# Minibinder substitutions against a VapC45 protein

The target was the VapC45 PIN like domain-containing protein from Corynebacterium.

Target sequence: MRFFLDECLNHKMDDTLRAWLKKDEFLRSGPNIPFGLDDVSLIKRLEQLDVDVMITSDIKQMRSPDRTLERDQYRKSNIHWVGVPQSYVKGKARPFVQAANLFSVIHHVKAQIEQAQMPIAIELKPGIKYSGAPIADTFPI

Starting binder sequence: STADDYAVLDEIDADDALDQDDDTSFEGIADRFRRRFVRAVQRADRRFTRKYSDPDKFNDAAWRVIKAIRRKLIRKHGLDN

All structures and binding outcomes here were computed, and none was tested by experiment.

## I74W

I74W, in binder helix 3, was expected to give a weaker binder than the starting design, which remained the incumbent. Isoleucine had rested against target W20. Tryptophan kept that contact and reached target H107, but binder R34 lost target V105. The larger ring may have crowded the site.

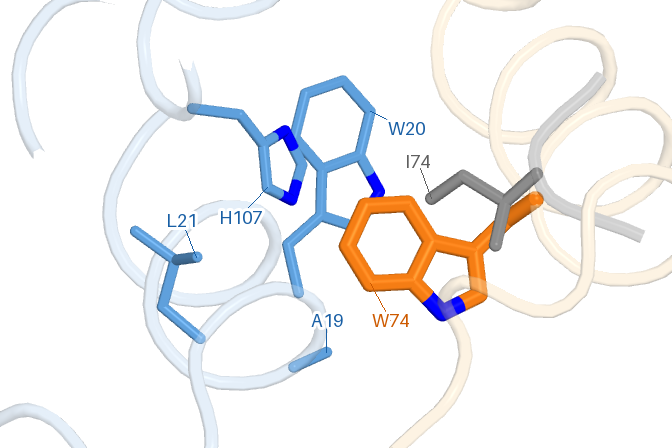
I74W near target W20 and H107, with the old side chain gray, the new one orange and target residues blue. Throughout, dashed lines are the polar contacts of just the one model drawn; the discussion ignores those that don't recur across predictions.

## L79V

The L79V mutant was expected to be a weaker binder. Leucine, in the binder's C-terminal loop, had leaned on target H107. Valine may have been too short to do the same, but the mutant could not be placed reliably on the target.

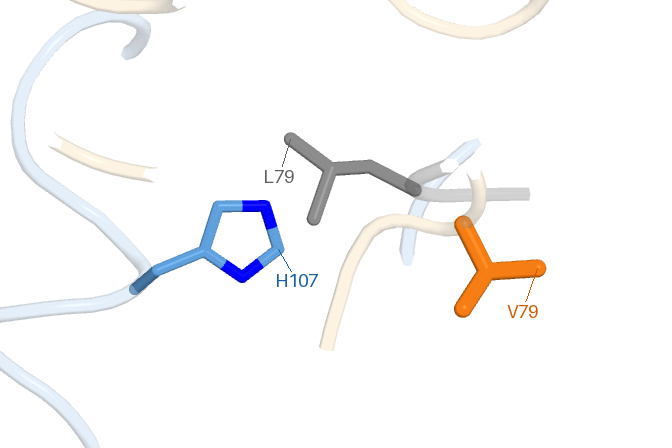
L79V beside target H107, with the mutant laid onto the earlier design's pose.

## F33N

Weaker binding was predicted for F33N, in binder helix 2. Phenylalanine had contacted target W20 and S104, and a small polar amide probably made a poor partner for the tryptophan ring. The mutant's binding geometry was uncertain.

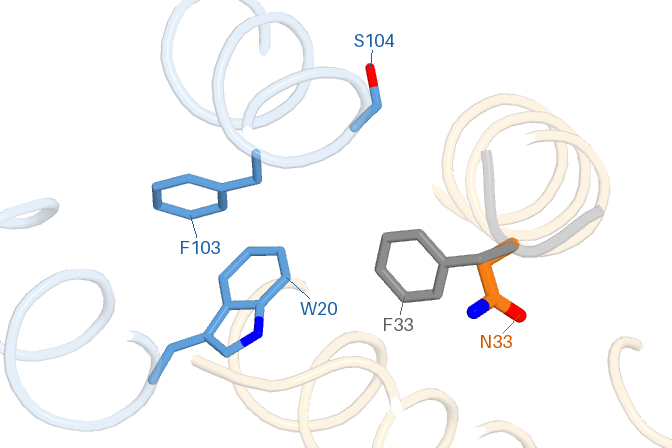
F33N near target W20, F103 and S104, with the mutant overlaid on the earlier design's pose.

## F26L

With F26L, also in helix 2, the design was expected to be a weaker binder. Phenylalanine had lain against target H107, so a ring-to-ring contact may have mattered. No dependable model of the mutant complex emerged to check this.

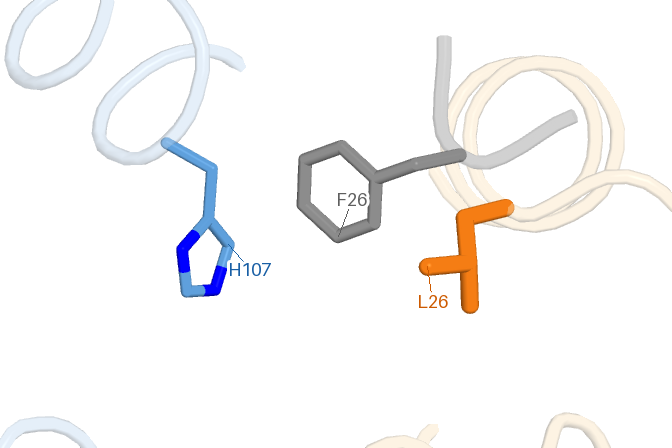
F26L beside target H107.

## V38G

V38G left predicted binding about the same and was not kept. This helix 2 valine had touched target I128, K129 and Y130, whereas glycine only grazed I128 and Y130. Binder V41 gained a contact with target F96, which perhaps compensated.

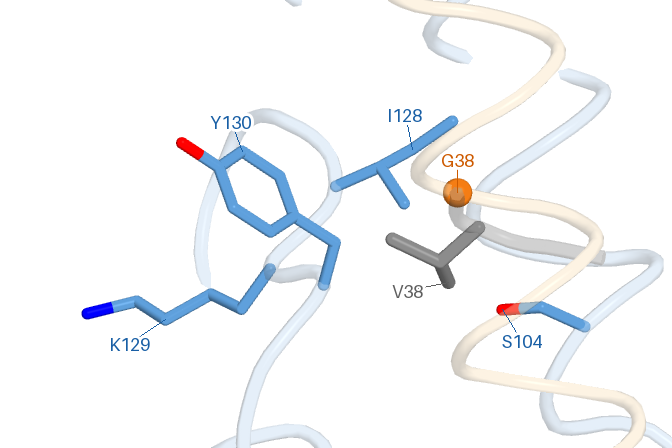
V38G near target I128, K129 and Y130.

## V38F

V38F was expected to make a far weaker binder. Valine's contacts with target I128, K129 and Y130 gave way to a complex that could not be modelled with confidence. Taken with the glycine result, this suggested a position that could spare a side chain but had little room for a large one.

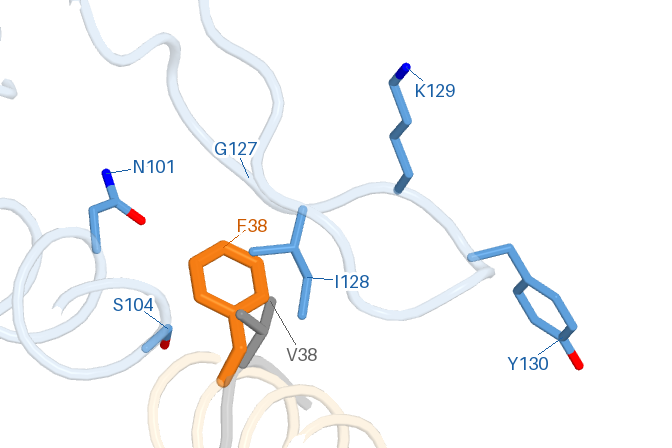
V38F near target N101, S104 and the loop from G127 to Y130.

## F37Y

The helix 2 substitution F37Y was expected to weaken binding. Phenylalanine had sat against target A100, F103 and S104. The added hydroxyl might have been costly to bury there, although the mutant's placement was too uncertain to tell.

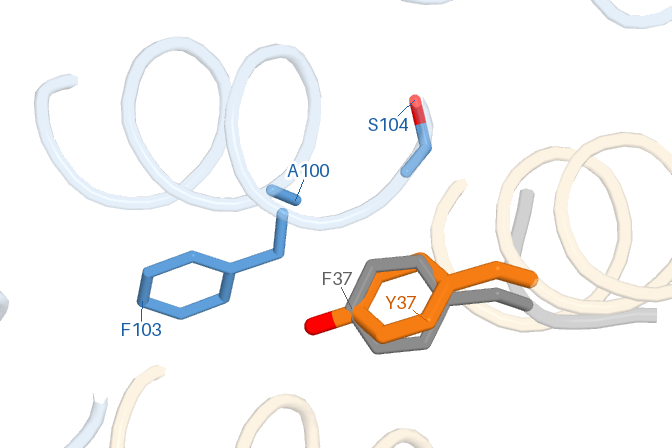
F37Y among target A100, F103 and S104.

## I74S

The I74S mutant was expected to be a far stronger binder and became the incumbent. Serine still touched target W20, and binder N81 gained a backbone-to-backbone hydrogen bond with that residue. Binder R35 and V38 lost contact with target Y130 and K129, respectively. Since tryptophan had fared worse here, a small side chain plausibly let the binder's tail approach the target.

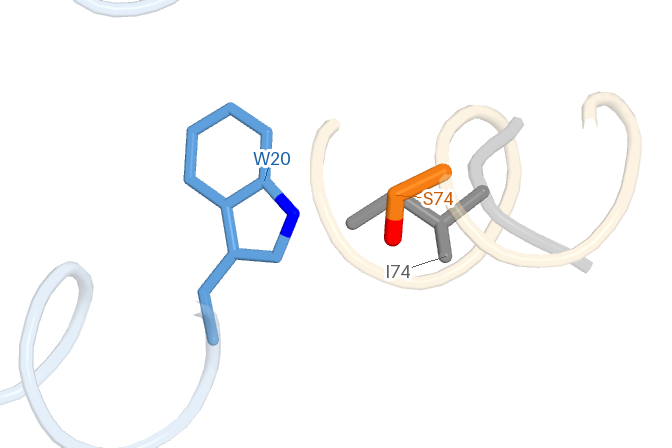
I74S beside target W20.

## N59D

N59D, in helix 3, was expected to bind about as well as the I74S incumbent and was set aside. Asparagine had only brushed target P95. Aspartate formed a salt bridge with target K12, and binder V38 gained contact with target Y130. The cost of drawing the charges out of water may have offset their attraction.

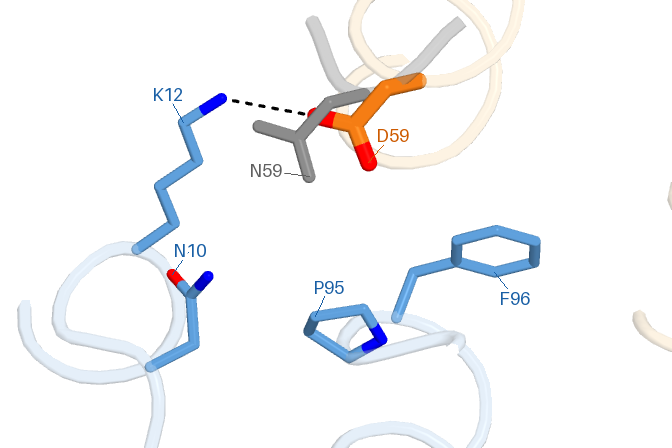
N59D near target N10, K12, P95 and F96.

## Q42M/F48Y/R70V

Together, Q42M/F48Y/R70V were expected to yield a stronger binder, and all three were carried forward. In helix 2, Q42 had hydrogen-bonded to the backbone of target I128, while methionine lightly touched target F96, V97 and A100. Y48 retained phenylalanine's contact with target F96. In helix 3, V70 met target T16 and W20 as arginine had, perhaps with less burial of charge.

Binder V38 also reached target G127, binder N81 hydrogen-bonded to the backbone of target K22, and binder F37 lost target A100. No single substitution could be credited.

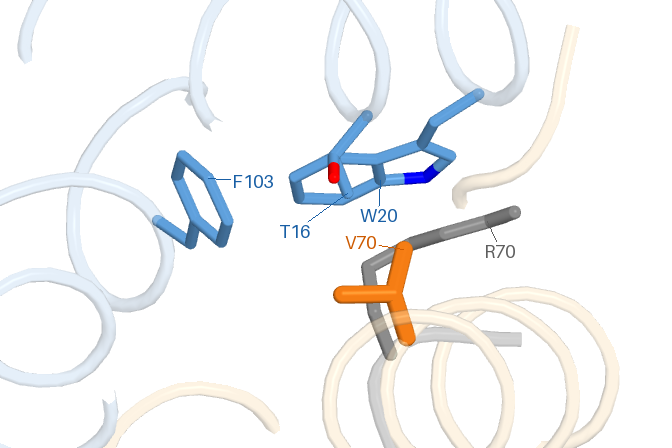
R70V near target T16, W20 and F103.

## W63L

A far weaker binder was expected from W63L. The helix 3 tryptophan had spanned target N10, K12, M13, P95 and F103, but leucine reached only K12 and F96. Contacts also shifted at binder F37, V38 and V41. Leucine apparently could not replace the broad ring bridging these parts of the target.

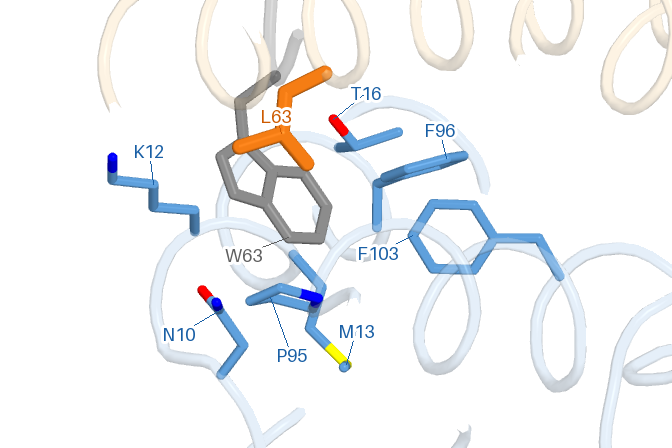
W63L among target N10, K12, M13, P95, F96 and F103.

## I66L

I66L, in helix 3, lowered the predicted binding strength. Isoleucine had fitted against target P95, F96, A99 and F103, whereas leucine met F96, A100 and F103. Among other shifts, binder A30 and F33 lost target H108 and S104, respectively. The different branching may have altered how both helices sat.

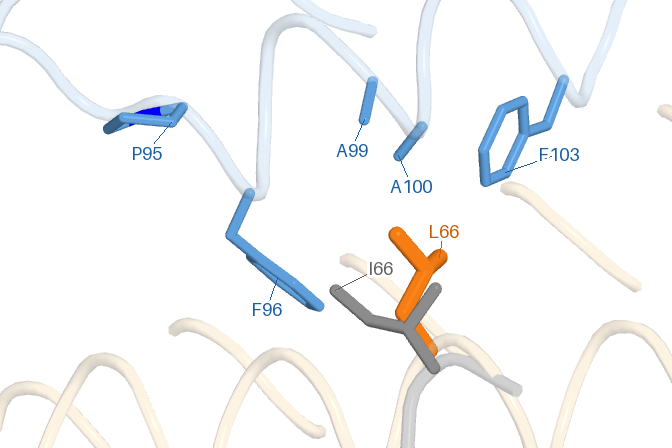
I66L among target P95, F96, A99, A100 and F103.

## A30Y/I66E/N81W

The A30Y/I66E/N81W mutant was expected to be a weaker binder. In helix 2, alanine had touched only target H108; tyrosine added contacts, including hydrogen bonds to the backbone of target S104, V105 and I106. E66 hydrogen-bonded to the backbone of target A100 but put an acidic group in isoleucine's nonpolar site, beside target F96 and F103. In the tail, W81 exchanged asparagine's contacts with target L21, K22 and K23 for A19 and W20.

Binder D31 also lost its hydrogen bond to target H108. Burying glutamate was a plausible cost, but its effect was not isolated.

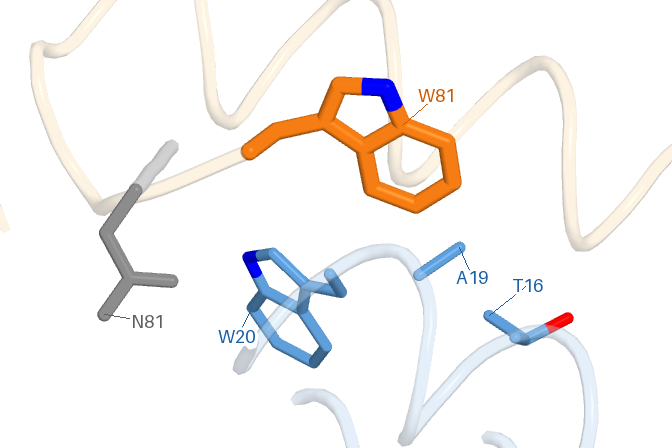
N81W near target T16, A19 and W20, with the old binder laid onto the new pose.

## L79Y

For L79Y, the prediction was weaker binding. Tyrosine stayed against target H107, but leucine's backbone hydrogen bonds to target W20 and H107 disappeared. So did the hydrogen bonds from binder D31 to target H108 and from binder N81's side chain to target K22. New ones from binder N59 and W63 to target N10 apparently did not make up for the disturbed tail.

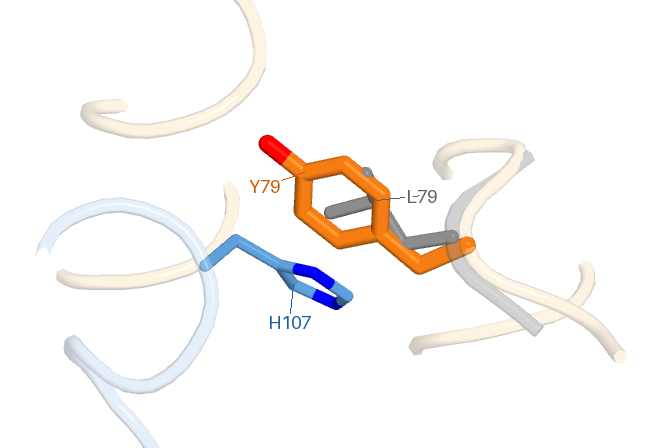
L79Y beside target H107.

## V41T

V41T, in helix 2, was expected to produce a stronger binder and became the incumbent. Valine had contacted target F96 and A100, while threonine kept only F96. Binder F37 regained target A100, and binder M42 settled against target F96. The benefit may have come from these neighbours, since no hydrogen bond from the new hydroxyl to the target appeared.

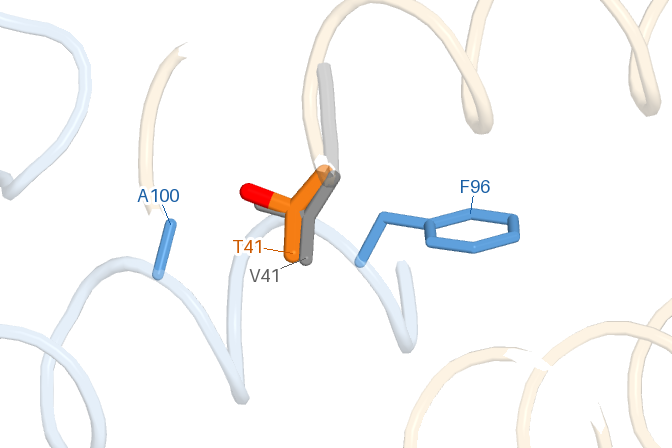
V41T near target F96 and A100.

## A30V/R35Y/A62S

Against the V41T incumbent, A30V/R35Y/A62S was expected to be a weaker binder. In helix 2, V30 added target H107 to alanine's contact with H108, and Y35 skimmed target Y130 and S131 where arginine had lacked a steady partner. In helix 3, S62 kept alanine's contacts with target P95 and F96. Binder M42 and F58 both lost target F96, a possible cause that could not be assigned to any one substitution.

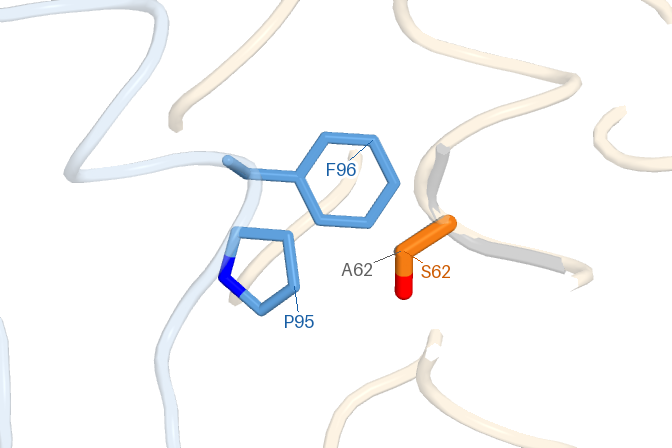
A62S beside target P95 and F96.

## The final design

The best design carried V41T/Q42M/F48Y/R70V/I74S. It had a confidently modelled interface and was expected to be a far stronger binder than the start.

Final sequence: STADDYAVLDEIDADDALDQDDDTSFEGIADRFRRRFVRATMRADRRYTRKYSDPDKFNDAAWRVIKAIVRKLSRKHGLDN

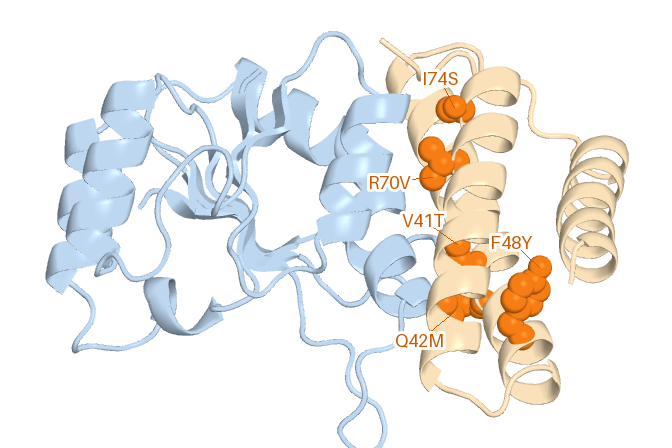
The final complex, with the target pale blue, the binder pale orange and side chains that differ from the start as orange spheres.

## What the predictions favored

The predictions favored a largely nonpolar face on binder helices 2 and 3, covering target P95, F96 and F103. The binder did best with a broad tryptophan at 63, isoleucine rather than leucine at 66, and phenylalanine rather than tyrosine at 37. Binder F26 and F33 supplied the preferred rings against target H107 and W20, and leucine at 79 outperformed both valine and tyrosine.

Small serine was preferred at binder position 74, beside target W20, and threonine at 41, beside target F96. Binder M42, Y48 and V70 were supported only as a group. The changes to avoid were added bulk at binder positions 38 and 74, loss of the rings at 26, 33 and 63, and extra polarity at 37.